The target is an acetyltransferase from Fusobacterium. Its site for this binder spans helices and neighboring loops, mixing acidic and basic side chains with a few aromatic rings.

Target sequence: MKEYILKNGKKLVIRLAEEKDAEGLLVHINQAGRETDFLGFGKEGYDKDIEDEKKYIKSFTPKNFMLVAVIDDEIIASCSIGAREERIRLKHMGNLGICVQKKAWGIGVGKYLMEYALEKAKEGGLTKVNLDVRIDNEKAIHLYEKFGFEKEGTIKKCLFIDGVYYDNYIMGREV

The starting binder, a helical minibinder of 74 residues: MKKFSSMDEMAEYVAKILRSVIKEVAYANGEGKKATAKEVEELVEALADEIQDDYKLTPGQLEELKEKVRKRLQ

Modelled complex:
Amino acid sequence: MKEYILKNGKKLVIRLAEEKDAEGLLVHINQAGRETDFLGFGKEGYDKDIEDEKKYIKSFTPKNFMLVAVIDDEIIASCSIGAREERIRLKHMGNLGICVQKKAWGIGVGKYLMEYALEKAKEGGLTKVNLDVRIDNEKAIHLYEKFGFEKEGTIKKCLFIDGVYYDNYIMGREV
Amino acid sequence: MKKFSSMDEMAEYVAKILRSVIKEVAYANGEGKKATAKEVEELVEALADEIQDDYKLTPGQLEELKEKVRKRLQ
Repeated sequence: MKEYILKNGKKLVIRLAEEKDAEGLLVHINQAGRETDFLGFGKEGYDKDIEDEKKYIKSFTPKNFMLVAVIDDEIIASCSIGAREERIRLKHMGNLGICVQKKAWGIGVGKYLMEYALEKAKEGGLTKVNLDVRIDNEKAIHLYEKFGFEKEGTIKKCLFIDGVYYDNYIMGREV
Repeated sequence: MKKFSSMDEMAEYVAKILRSVIKEVAYANGEGKKATAKEVEELVEALADEIQDDYKLTPGQLEELKEKVRKRLQ
């Protein structure tokens, strides 16, 4: 668990998600999806219920987990690491997904989540972390490059949103 | 970390990021809406502060960066 005092005086807590967070996590994820089209889901919603989220949280391992960022007892951001632990040739790699609500933009939450996620990934035995990001998501690309991610490829037509195709970079870093 | 050969180059890079974030704020505000002047200024301040910390800008350099960025966002 990590704690920070933000410039606005509020306390930020970054920790592993717990089963009691299932409902708040769903609320957070669905809110973020309504706020941007840079995510792989949007206003159509995330098709998981509370029991699905509890099962996911209960299944955490050192290589498969989600962190939550909490301000005033509310989840306002999340960061996941997912590895295919059953795949002997692939289990050294984790995929990172980060999701920050609009009300938490511009106050460093993404940076703190990334720091702790990469620390936990290393502790969990991952040697490589990958992610996908839209090529026009300049803020996210800036954050990832700051944390040592490099562009490793481009997936064309990775997202289809309101009749428009968008390309993603694949980015990665060693751990 | 990205290297810059001038304050103008740094300001162009920062402005590029802010244009992307401003569009995202407008999207979050709803169809047909824009980011407010207050929202834009808050974003400028936040990213400029991050750049100051990363590149160890002096107070004078920080103010120059903000001015150049605001001009590029007009």

The binder's helix 1 runs from target H142 and E138, past F38 and W105, to E35, T36, D37 and K102. Helix 2 lies beside target K102, G106 and K146. All structures and binding outcomes here are computed predictions, and none has been measured. Each mutant is built on and compared with the reference, the best design so far.

## Mutant 1: E50H

Binder E50, on helix 2, hydrogen-bonds to target H142 and forms a salt bridge with K146. With histidine there, predicted binding drops steeply. The mutant cannot be placed reliably, but losing a negative charge beside a lysine is a plausible cause.

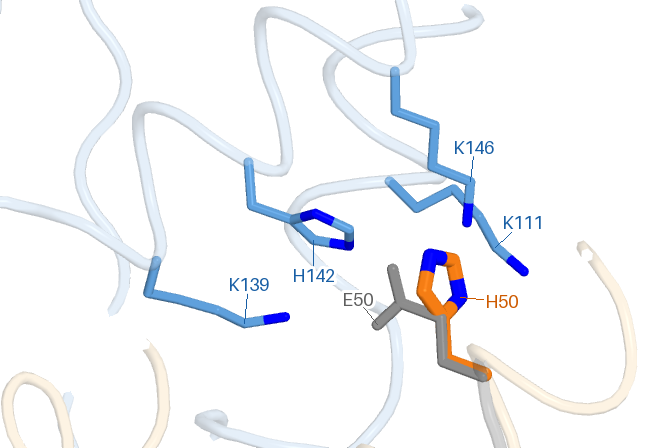
E50H overlaid on the reference pose near target K139, H142 and K146, with the old side chain gray, the new one orange and target residues blue. Throughout, dashed lines are the polar contacts of just the one model drawn; the description keeps to bonds found in a majority of the models.

## Mutant 2: D54A

One turn along, binder D54 also pairs with target K146. With D54A, binding is expected to be greatly reduced. No dependable pose emerges, though alanine clearly cannot supply the salt bridge.

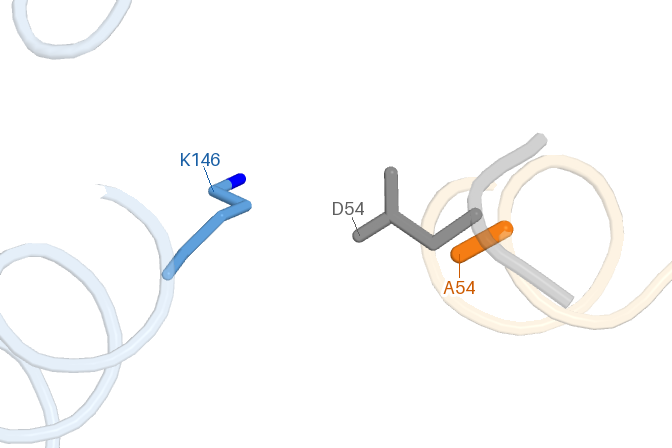
D54A beside target K146.

## Mutant 3: Y13L

Binder Y13, on helix 1, rests against target H142 and hydrogen-bonds to it. Relative to the reference, Y13L makes a poorer predicted binder. Leucine finds no lasting contact, and binder E50 also loses its hydrogen bond to H142. Hydrophobic bulk alone seems insufficient.

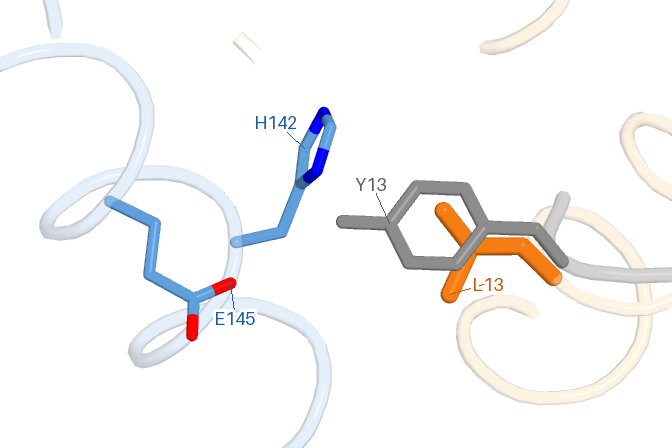
Y13L with target H142 and E145.

## Mutant 4: D49P and D54P

On the binder's helix 2, D49 grazes target K7 and D54 pairs with target K146. Computed binding with prolines at both is far weaker, and the pose is uncertain. Proline removes the charges and probably disrupts the helix, though the substitutions' effects cannot be separated.

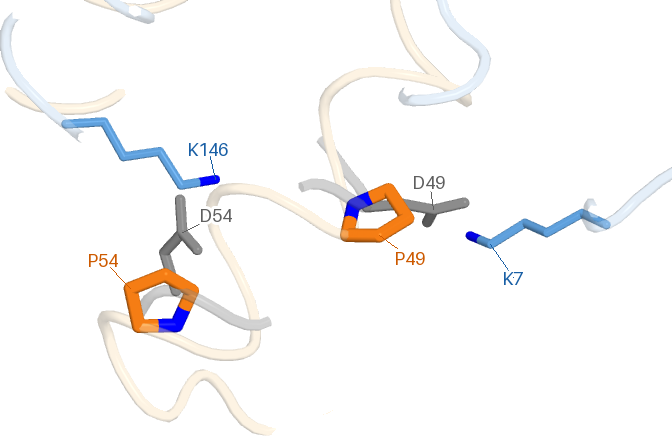
D49P and D54P overlaid on the reference pose near target K7 and K146.

## Mutant 5: E24Q

Binder E24, on helix 1, hydrogen-bonds to target T36 and nestles against T36, F38 and W105. If it becomes glutamine, predicted binding goes up. Q24 keeps the T36 bond and the aromatic contacts, and adds hydrogen bonds to target D37, including its backbone. The amide likely helps by donating hydrogen bonds while removing a negative charge beside an aspartate. This mutant becomes the reference.

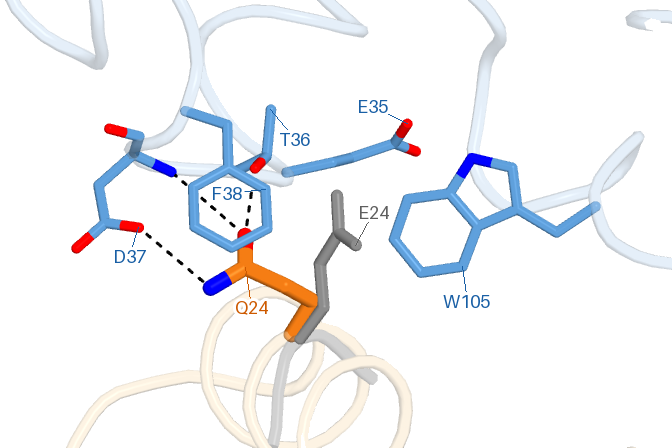
E24Q among target T36, D37, F38 and W105.

## Mutant 6: E50R

In the new reference, binder E50 forms salt bridges with target K139 and K146. With E50R, modelled binding is sharply reduced. There is no trustworthy pose, but the lysines would presumably repel arginine. Together with E50H, this suggests the position needs an acid.

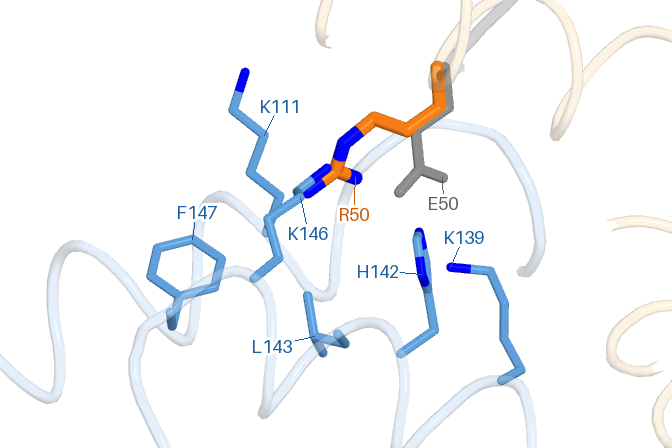
E50R overlaid on the reference pose near target K139, H142 and K146.

## Mutant 7: Y13N

Asparagine replaces binder Y13, the ring that leans on and bonds to target H142. The result is a far poorer predicted binder than the reference. N13 holds no stable contact: it can form hydrogen bonds, but is probably too short to reach.

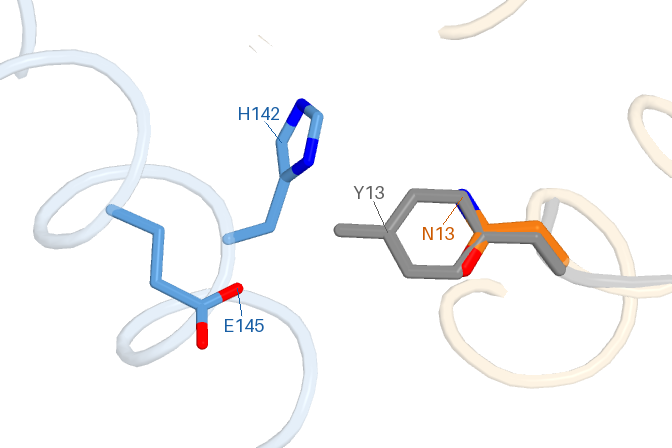
Y13N with target H142 and E145.

## Mutant 8: E39Q

Binder E39, on helix 2, makes a salt bridge with target K102. The computed result for E39Q is weaker binding. Q39 only brushes the lysine. The acid-to-amide swap that helped at position 24 hurts here, likely because this partner is positively charged.

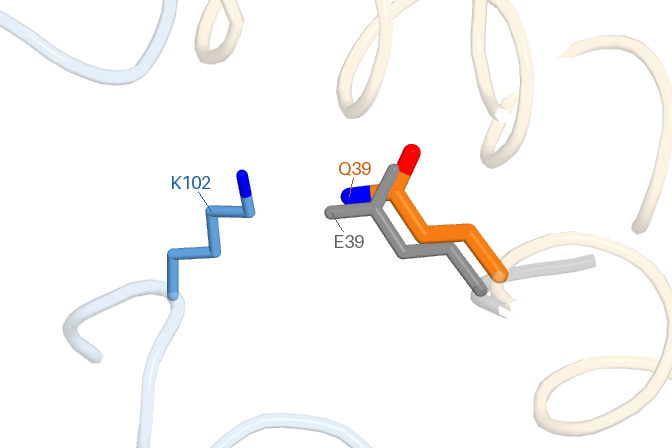
E39Q beside target K102.

## Mutant 9: S20L and Q24L

Binder S20, on helix 1, hydrogen-bonds to the backbone of target D136 and touches E138, while binder Q24 bonds to target T36 and D37. If both become leucine, predicted binding plunges. The pose is unresolved. Leucine side chains cannot make those hydrogen bonds and may crowd the site, but either substitution could dominate.

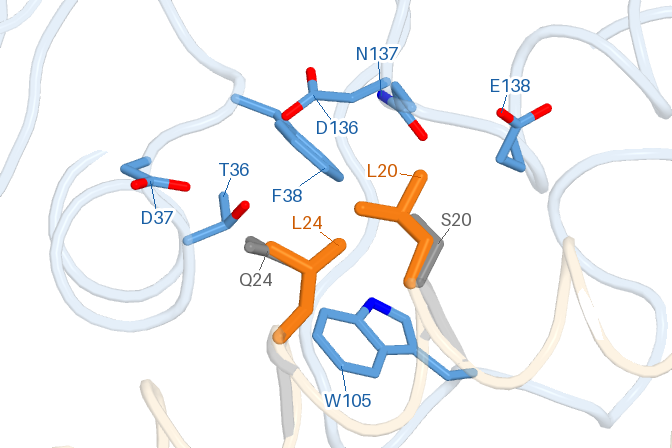
S20L and Q24L overlaid on the reference pose near target T36, D37, D136 and E138.

## Mutant 10: Y27E and N29I

Late in helix 1, binder Y27 lies across target E35, T36 and D37, and binder N29 hydrogen-bonds to target K102. With Y27E and N29I, binding is expected to be much reduced. E27 sits near the like-charged target D37, I29 has no lasting partner, and binder Q24 loses a hydrogen bond to D37 and its W105 contact. Repulsion and lost bonds may both contribute.

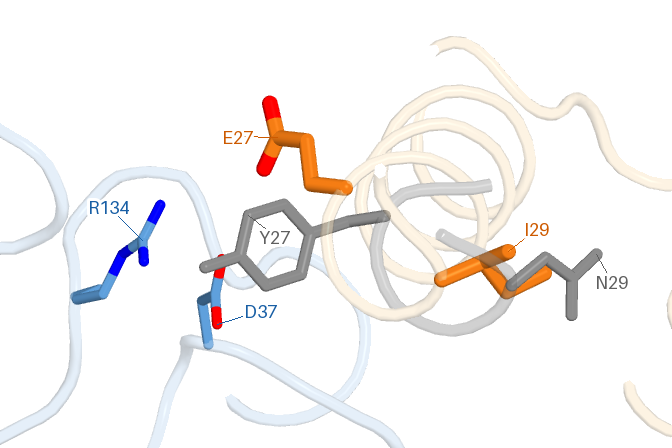
Y27E and N29I near target D37 and R134, with the old binder overlaid on the new pose.

## Mutant 11: D53N and D54N

Binder D53 and D54, on helix 2, form salt bridges with target K7 and K146, respectively. Turning both into asparagine makes a much poorer predicted binder, with no reliable placement. Asparagine nearly matches aspartate in shape, which points to charge, although the share of each position is unknown.

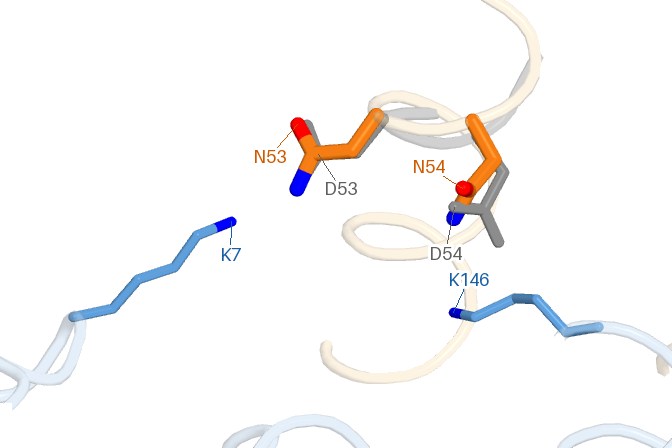
D53N and D54N overlaid on the reference pose near target K7 and K146.

## Mutant 12: Y27R and E39D

Binder Y27 covers target E35 through D37, and binder E39 pairs with target K102. For Y27R with E39D, computed binding is far weaker. R27 gains a salt bridge to target D37 but approaches the positive R134, while the shorter D39 scarcely reaches K102. Binder Q24 again loses a bond to D37, and target W105 trades binder Q24 and V25 for V21 and L43. The new salt bridge apparently cannot offset the combined disruption.

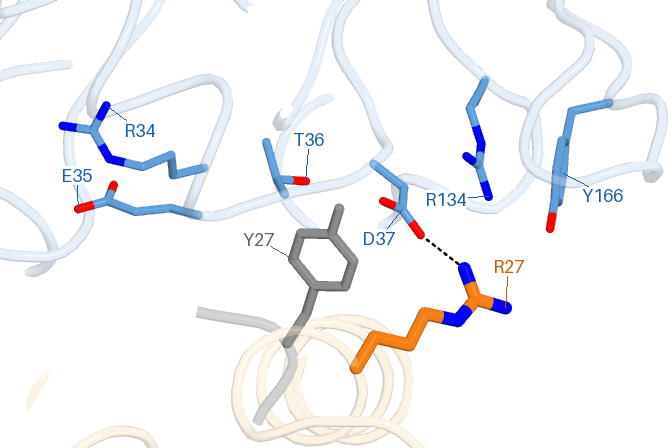
Y27R with target E35, T36, D37 and R134.

## Mutant 13: Y13K

Binder Y13 offers target H142 both a ring and a hydrogen bond. If lysine takes its place, predicted binding falls a long way. K13 merely skims target H142 and E145. Like leucine and asparagine, it probably lacks tyrosine's combination of flat surface and far-reaching polar tip.

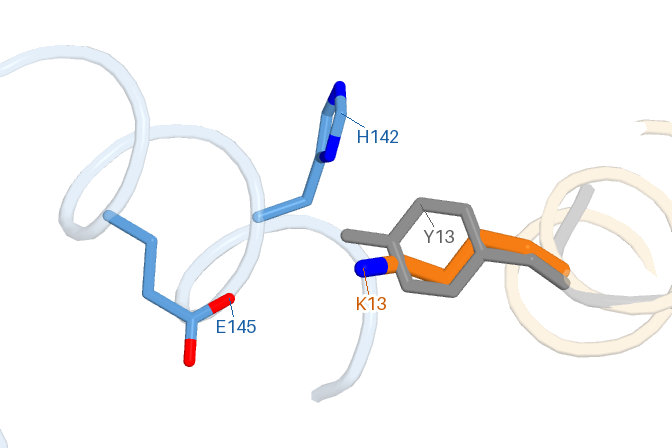
Y13K with target H142 and E145.

## Mutant 14: G60A

Binder G60, on helix 3, has no persistent contact with the target. With G60A, predicted binding is roughly maintained. Alanine makes no lasting contact either, which likely explains the indifference. The reference keeps glycine.

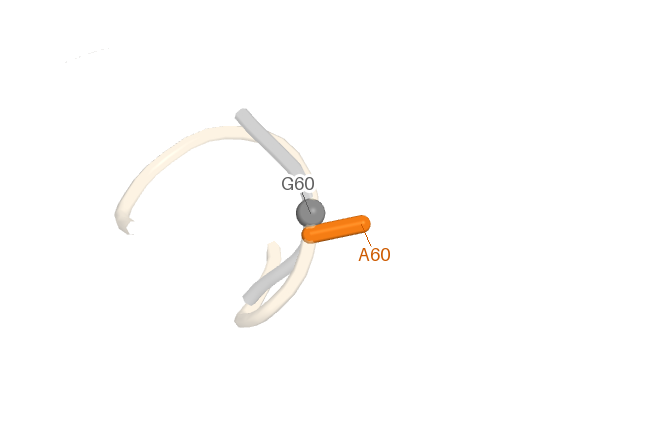
G60A, with no target residue near enough to draw.

## Mutant 15: Q24Y and V25E

Binder Q24 bonds to target T36 and D37, and both it and binder V25 touch target W105. Q24Y with V25E makes a far poorer predicted binder. The pose shifts: Y24 meets target F38, D136 and the D37 backbone, and E25 meets target T36, F38 and W105. Other contacts appear too, but binder Y27 loses its hold on target E35 through D37. The rearrangement seems to cost more than it gains.

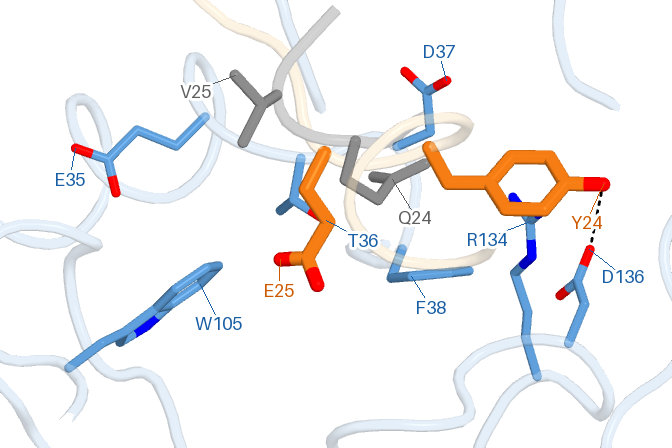
Q24Y and V25E near target T36, D37, F38, W105 and D136, with the old binder overlaid on the new pose.

## Mutant 16: K16N and A46Y

Binder K16, on helix 1, forms a salt bridge with target E138, and binder A46, on helix 2, sits against target G106. Computed binding for K16N with A46Y is much weaker. Y46 spreads over target G106, I107 and G108, bonding to the G108 backbone, but N16 hardly reaches E138 and binder I17 loses contact with it. The missing salt bridge is a plausible cause, though tyrosine's bulk may also matter.

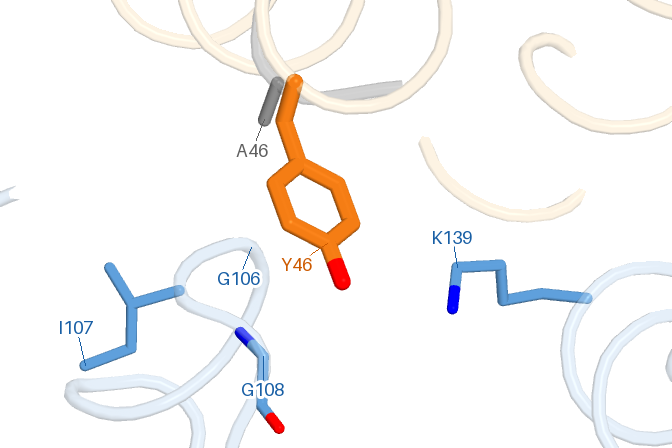
A46Y with target G106, I107, G108 and K139.

## Mutant 17: V21T

Binder V21, on helix 1, rests against target K139. If it becomes threonine, predicted binding stays about flat. T21 touches the lysine only lightly, so a similarly shaped polar residue seems tolerable. The reference keeps valine.

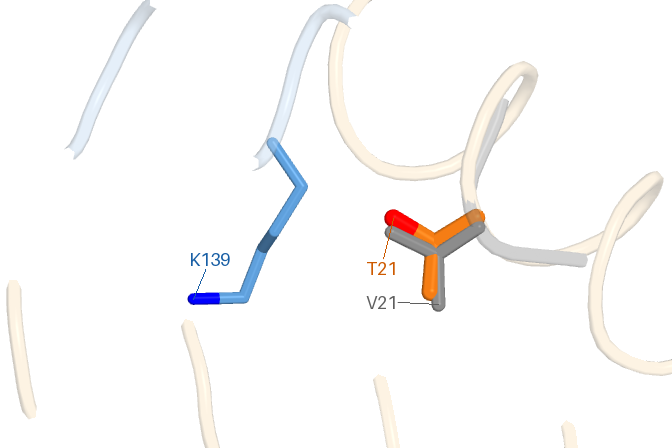
V21T beside target K139.

## Mutant 18: A28S and L43Q

Binder A28, on helix 1, contacts target E35 and K102, while binder L43, on helix 2, has no regular target partner. With A28S and L43Q, predicted binding is enhanced. S28 keeps alanine's contacts and adds a hydrogen bond to K102, and Q43 remains unengaged. The new hydroxyl is a tempting explanation, but neither substitution is tested alone. Both are carried forward.

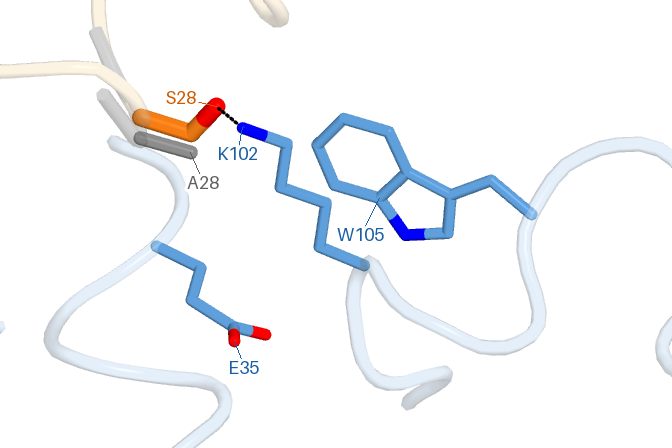
A28S with target E35, K102 and W105.

## What the target wants

The best design is mutant 18, which carries E24Q, A28S and L43Q. It has a confidently modelled interface and is predicted to bind far better than the start.

Its sequence: MKKFSSMDEMAEYVAKILRSVIKQVAYSNGEGKKATAKEVEEQVEALADEIQDDYKLTPGQLEELKEKVRKRLQ

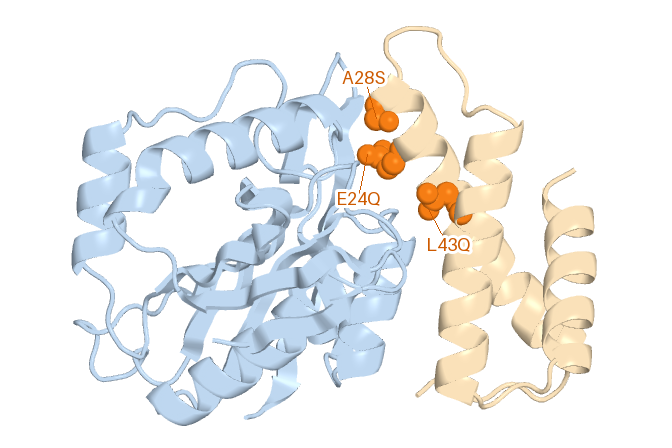
The whole final complex, with the target pale blue, the binder pale orange and side chains that differ from the start as orange spheres.

On the binder's helix 1, the predictions favor tyrosine at 13 against target H142 and glutamine at 24 for target T36 and D37. Paired substitutions give less direct support for lysine at 16, serine at 20 and 28, valine at 25, tyrosine at 27 and asparagine at 29. On helix 2, they favor acids facing the target's lysines: E39 for K102, E50 for K139 and K146, and D54 for K146. Binder positions 21 and 60 tolerate the modest changes tried.

The predictions argue against neutralizing or reversing those helix 2 charges, putting prolines in that helix, or placing an acid beside target D37. They also disfavor trading established contacts for new ones made by bulkier residues. The favored changes at the interface are small and polar, adding hydrogen bonds while preserving the existing fit.